# Designing a minibinder for a PTS EIIA domain

How can a small helical protein hold on to a surface where hydrophobic side chains sit among charged and polar ones? It must cover the former while giving the latter partners or access to water. Our target, a PTS EIIA type-2 domain-containing protein from Spirochaetota, poses this problem. All structures and binding outcomes here come from computational prediction, not measurement.

Target sequence: MGTLARMVRQECVLLDVDVSAKAEILSCLIQSLYDAGYLSDTELLRRDIMAREAQASTNIGYGCAVPHAHSAALDKSLLAIARLAHPLEADTPDGQPVNLVFLLAGPRDSAGLHLKLLSKLVRLLHDADLRQALLSAADSQAICHLLLEKDT

Starting binder, 77 residues: GISEEAQEKLNELAQRIFEIAARGATFEEFEEEFMEFIDFVLDIFDENEDDDDEDEEAFEAIFDSALKILIVHFLNQ

The predicted pose of the binder on its target:
Amino acid sequence: MGTLARMVRQECVLLDVDVSAKAEILSCLIQSLYDAGYLSDTELLRRDIMAREAQASTNIGYGCAVPHAHSAALDKSLLAIARLAHPLEADTPDGQPVNLVFLLAGPRDSAGLHLKLLSKLVRLLHDADLRQALLSAADSQAICHLLLEKDT
Amino acid sequence: GISEEAQEKLNELAQRIFEIAARGATFEEFEEEFMEFIDFVLDIFDENEDDDDEDEEAFEAIFDSALKILIVHFLNQ
Repeated sequence: MGTLARMVRQECVLLDVDVSAKAEILSCLIQSLYDAGYLSDTELLRRDIMAREAQASTNIGYGCAVPHAHSAALDKSLLAIARLAHPLEADTPDGQPVNLVFLLAGPRDSAGLHLKLLSKLVRLLHDADLRQALLSAADSQAICHLLLEKDT
Repeated sequence: GISEEAQEKLNELAQRIFEIAARGATFEEFEEEFMEFIDFVLDIFDENEDDDDEDEEAFEAIFDSALKILIVHFLNQ
């Protein structure tokens, strides 16, 4: 199992997220981390993610956004995923709306791990077959299995 | 940290990314340069090695700057 697949939690993989703004998607993902017991200070994490997003958008194209932050709200690095019920219209480099949101958050003292995870995520999301499989996956478990299978 | 040779390669890759707007590159050309940087990061920072925080901050700064270039260059058209 690769490093990225170990960071994903099935209970924090949300399907059919039906909201109209990126901030609402992030709130859903943060809430899933709280509900699963991974953090208690949701406002600190939200503030850190929004501050990082304000420096440069993380809409990377191909229907994907990768919001990310270092935050003292977490004691380990975690990946939370949202598949949207309806594409989010946003400014993206290739003009495609966002369908998949990958939130990566972790403590500052794992900066090298954070960069490796971001780089692995970007590499995996470059694969069109994987992106299509994630969009077609039947449930959160299937998404987790796809990441496990592709993360070498 | 990383070797002097690796630092030179990082600087070369960063320079090529930072020059994207100046040369009128397409999104596909930007993507090629960015993915070369990504592959270099993955080669340098394997998942079993703890890395120097200073080196990691330098790579992260380049990653963030590349995202800014991606947005600024292609959304201001």

The binder's second helix lies along a target helix carrying L115, S119, V122, R123 and H126. Its third helix reaches toward target R52, H70 and the loop around P93. Every replacement is made in the binder, on the best design so far, which is initially the starting sequence.

## Design 1: E49D

Under E49D, predicted affinity for the target holds steady. This loop residue keeps its charge and loses a methylene, and neither version makes a lasting target contact. We keep E49.

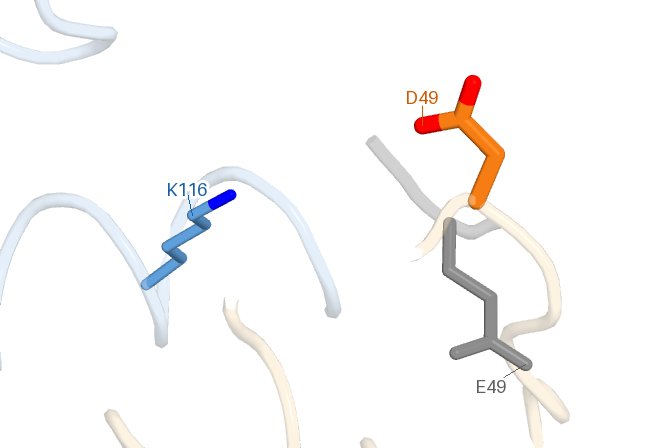
E49D near target K116, with the old side chain gray, the new one orange and target residues blue. Throughout, dashed lines are the polar contacts of just the one model drawn; the text goes by what most predictions agree on, which may be fewer bonds.

## Design 2: E57K and E60A

With E57K and E60A, the binder is predicted to bind as before. In the third helix, E57 only grazes target R108, and lysine finds no steady partner. A60 gives up glutamate's hydrogen bond to target H70 and just brushes L115. That bond seems dispensable here, but neither replacement is kept.

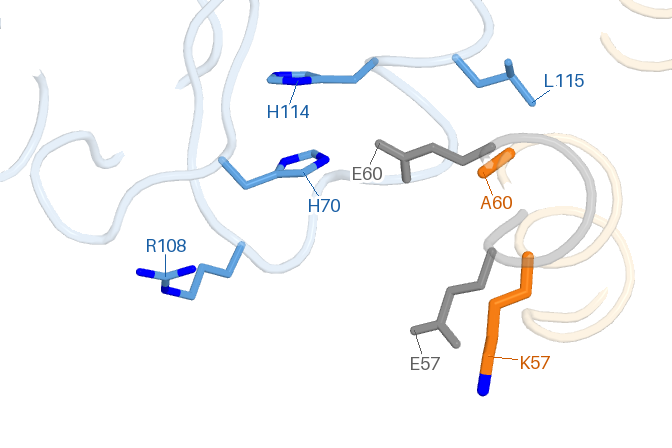
E57K and E60A with target H70, R108, H114 and L115.

## Design 3: E47L

Next to the best design so far, E47L is expected to bind equally well. Loop residue E47 forms a salt bridge with target K120 and a hydrogen bond with T3, while leucine makes no steady contact. Exposed polar pairs compete with water, which may explain their small value. E47 stays.

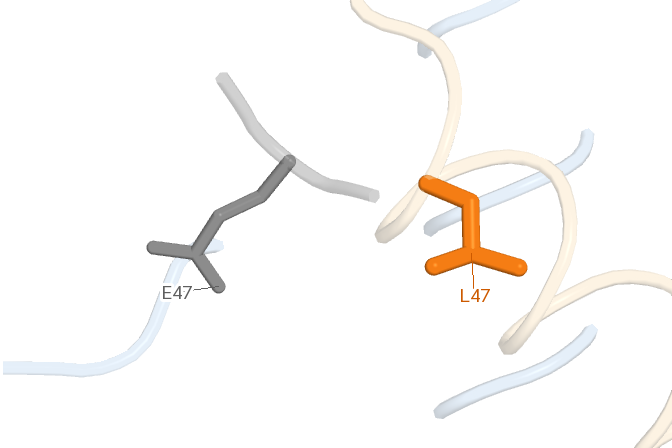
E47L, with the old binder superimposed on the new pose.

## Design 4: F59L

For F59L, computed binding is as strong as that of the best design so far. Leucine rests against target L115 just as phenylalanine does, so this third-helix position apparently needs no aromatic ring. We retain F59.

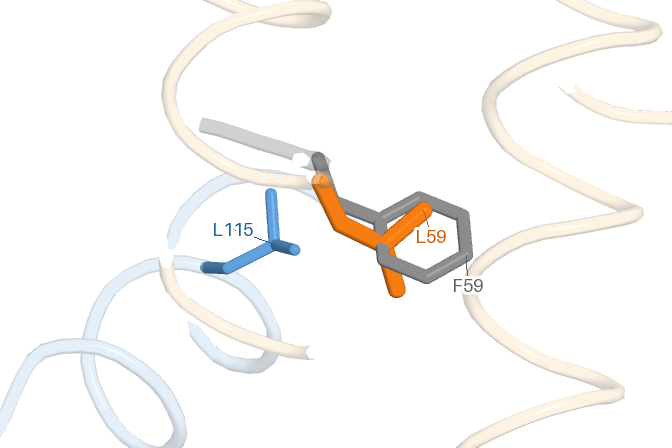
F59L beside target L115.

## Design 5: F59W

The effect of F59W on predicted binding is negligible. The larger indole also lies against target L115, suggesting that this position accepts hydrophobic side chains of quite different sizes. F59 again stays.

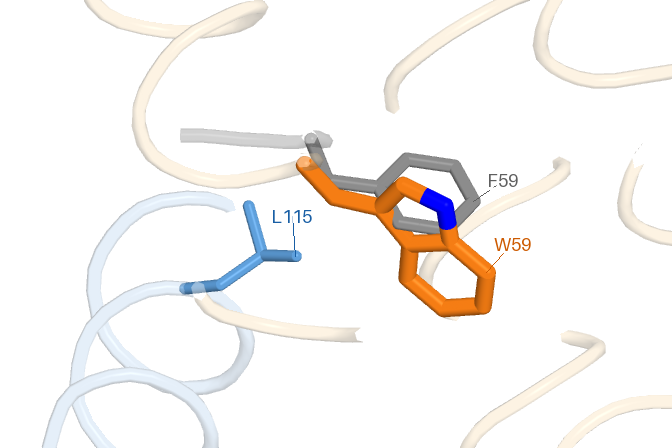
F59W beside target L115.

## Design 6: F63N

The F63N variant is predicted to bind about as strongly as the best design so far. In the third helix, F63 covers target L115, L118 and V122, all of which the small, polar asparagine abandons. The binder shifts, however, and its D55 gains a salt bridge with target K116. New contacts may offset the loss, so we cannot assume that F63 is idle in the original pose. F63 is kept.

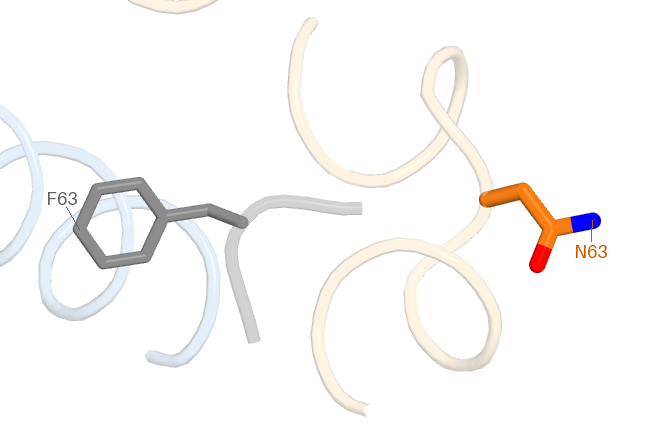
F63N, with the old binder overlaid on the new pose.

## Design 7: M35W

Under M35W, predicted affinity goes down. From the second helix, the flexible M35 nestles against target V122, R123 and H126. With tryptophan, the binder cannot be placed with confidence, so we can only infer that the rigid, bulky ring fits poorly. M35 stays.

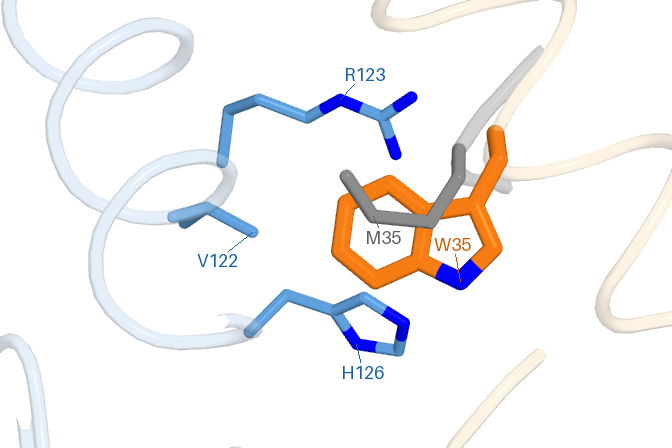
M35W with target V122, R123 and H126.

## Design 8: K68T

With K68T in place, modelled binding is unchanged. K68, in the third helix, skims target Q55 and A56. Threonine settles against A56, but binder F59 loses its contact with target L115, and there is no net benefit. We keep lysine.

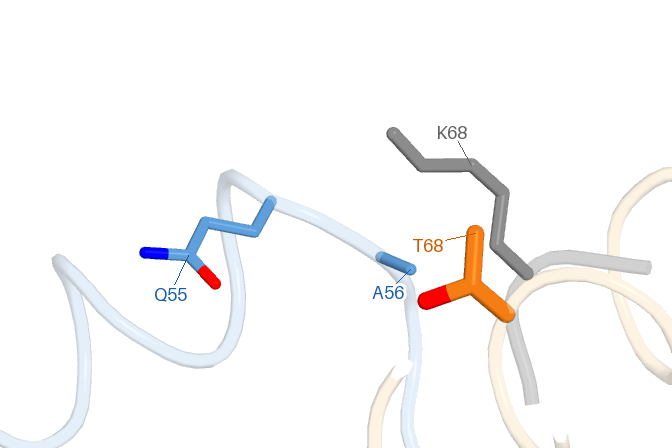
K68T near target Q55 and A56.

## Design 9: V41A

Next to the best design so far, V41A is predicted to bind worse. V41, in the second helix, presses on target L115, and the alanine variant has no reliable pose. Removing two methyl groups plausibly leaves a gap in the hydrophobic packing. V41 is retained.

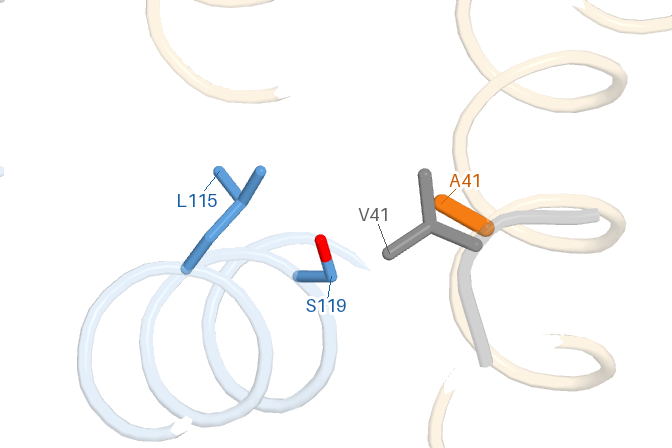
V41A with target L115 and S119.

## Design 10: M35S and K68R

For M35S with K68R, computed binding is weaker than that of the best design so far. No dependable pose emerges. Serine is too short to copy methionine's packing on target V122, R123 and H126, while arginine preserves the charge at a marginal contact. Design 7 makes position 35 the likelier cause, although this pair cannot prove it. Both are discarded.

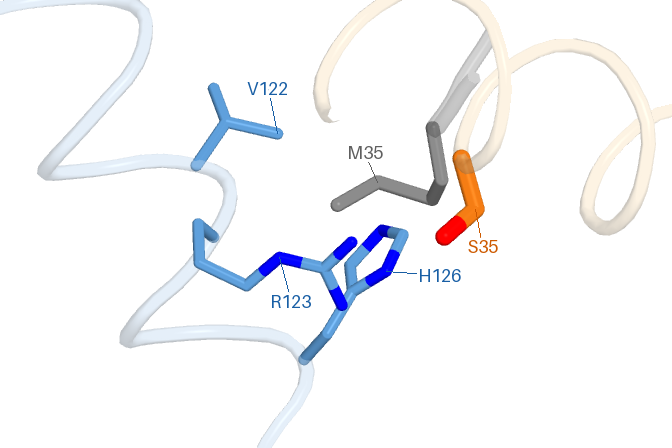
M35S with target V122, R123 and H126.

## Design 11: D64E

D64E improves predicted binding. In the third helix, D64 already lies against target R52 and forms a salt bridge with it. Glutamate preserves this, and its extra methylene lets it also touch and hydrogen-bond to target H68. That reach may contribute to the gain. This becomes the best design so far.

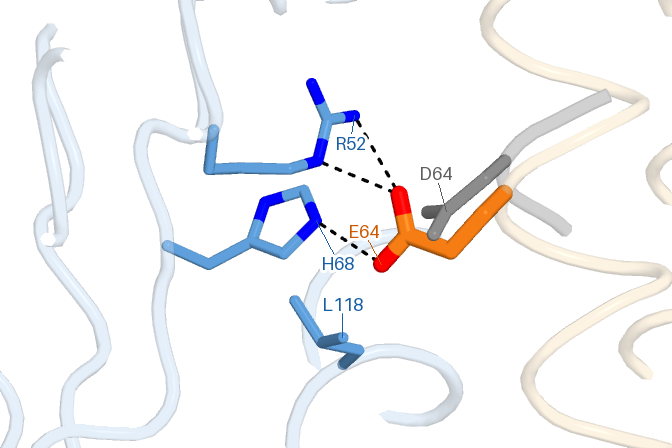
D64E with target R52, H68 and L118.

## Design 12: L75I

The L75I variant is expected to bind as strongly as the best design so far. Near the end of the third helix, leucine contacts target D91 and T92. Its branched isomer also reaches P93, without evident advantage. L75 remains.

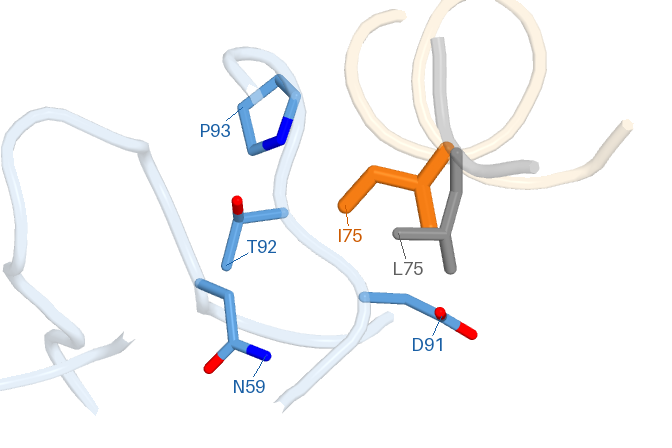
L75I with target N59, D91, T92 and P93.

## Design 13: E56I, F74G and L75I

Under E56I, F74G and L75I together, predicted affinity goes up. I56 trades a hydrogen bond to the backbone of target G112 for packing on A111 and G112, small residues that could suit a hydrophobic partner. G74 loses most of the ring's contact with target P93, and I75 still meets D91 and T92. L75I alone is neutral, which points toward the other replacements or the combination. All three are carried forward.

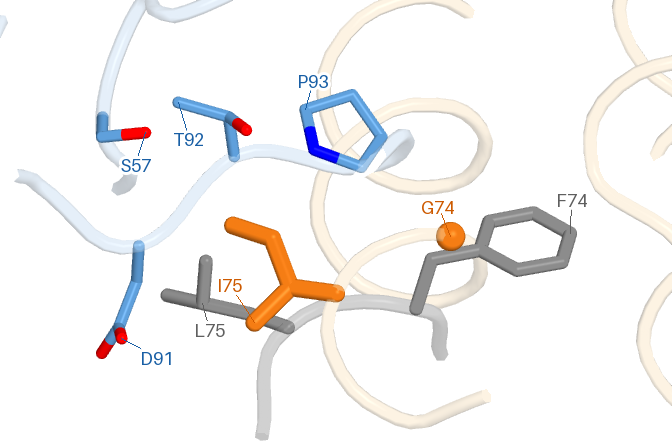
F74G and L75I with target S57, D91, T92 and P93.

## Design 14: D50V

Once D50V is introduced, the binder is predicted to bind more tightly. Neither side chain at this loop position stays in touch with the target, although binder F45 gains a contact with target G112. Removing a charge may reshape this acidic loop, but direct contacts do not explain the gain. We adopt V50.

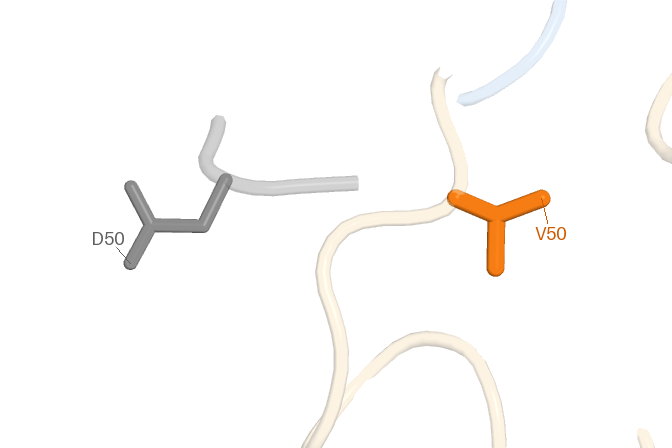
D50V, with the old binder superimposed on the new pose.

## Design 15: E64N

Next to the best design so far, E64N is expected to bind equally well. Asparagine hydrogen-bonds to target R52 but loses the salt bridge and the contact with H68, while packing rearranges elsewhere. Those interactions thus seem nonessential in this background, which tempers our reading of design 11. E64 stays.

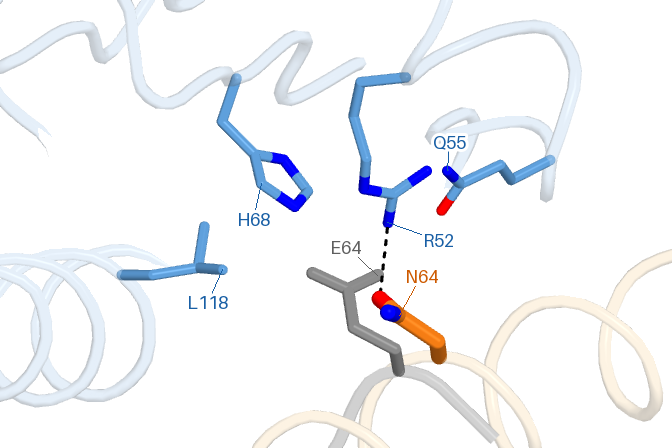
E64N with target R52, Q55, H68 and L118.

## Design 16: G74W

For G74W, computed binding matches the best design so far. Tryptophan restores packing on target P93, which glycine hardly reaches. Binder L70 gains contact with target I60 and P93, while binder I71 loses T58 and I60. The added bulk seems to redistribute contacts without benefit, and G74 remains.

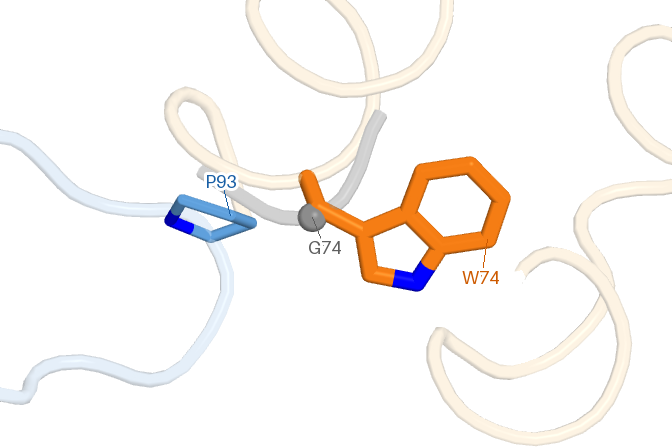
G74W beside target P93.

## Design 17: L70M and I75V

L70M with I75V improves predicted binding. In the third helix, leucine only brushes target I60 and P93, whereas the longer, flexible methionine packs against both. The smaller V75 keeps target D91 but releases T92. Binder F34 and F63 also gain contact with target V122, so the whole interface may seat better. We cannot divide the credit, and both replacements are kept.

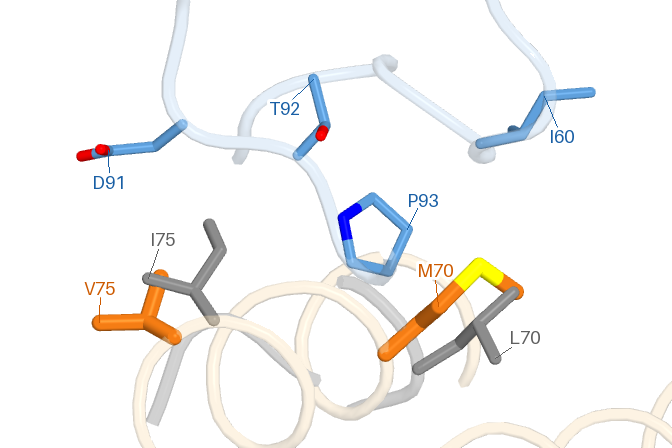
L70M and I75V with target I60, D91, T92 and P93.

## What the target wants

Design 17 is the best overall, combining D50V, E56I, D64E, L70M, F74G and L75V. Its modelled interface is confident, and its predicted binding is far better than at the start.

Final binder: GISEEAQEKLNELAQRIFEIAARGATFEEFEEEFMEFIDFVLDIFDENEVDDDEDIEAFEAIFESALKIMIVHGVNQ

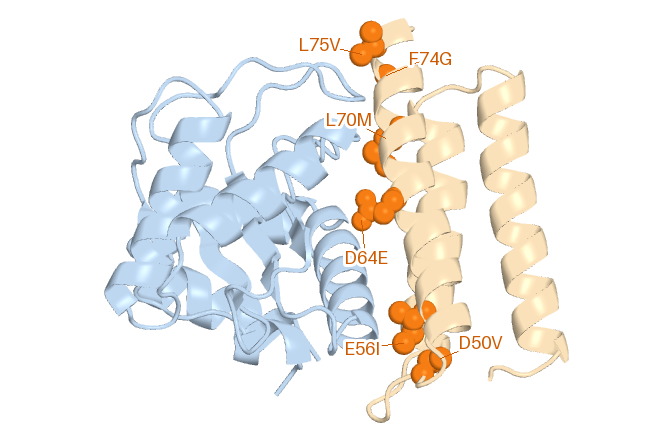
The final complex, with the target pale blue, the binder pale orange and the side chains that differ from the start as orange spheres.

The predictions favor hydrophobic coverage of the target helix from L115 to H126. Binder M35 and V41 appear most sensitive: keep a flexible, medium-sized side chain at 35 and a branched one at 41. Binder I38, L42, F45, F59 and F63 extend this surface, and position 59 accepts leucine or tryptophan too. Binder E31 and D39, never varied, supply polar partners for target Y62, H126 and R123.

Around this core, the predictions favor glutamate over aspartate at binder position 64, facing target R52, with asparagine also acceptable. They favor valine at 50 and, as parts of combinations, isoleucine at 56 against target A111 and G112, and methionine at 70 against target I60 and P93. Small side chains suffice at 74 and 75.

Avoid tryptophan and probably serine at binder position 35, and alanine at 41. Expect little from extra bulk at 59 or 74, or from the polar contacts of E47 and E60.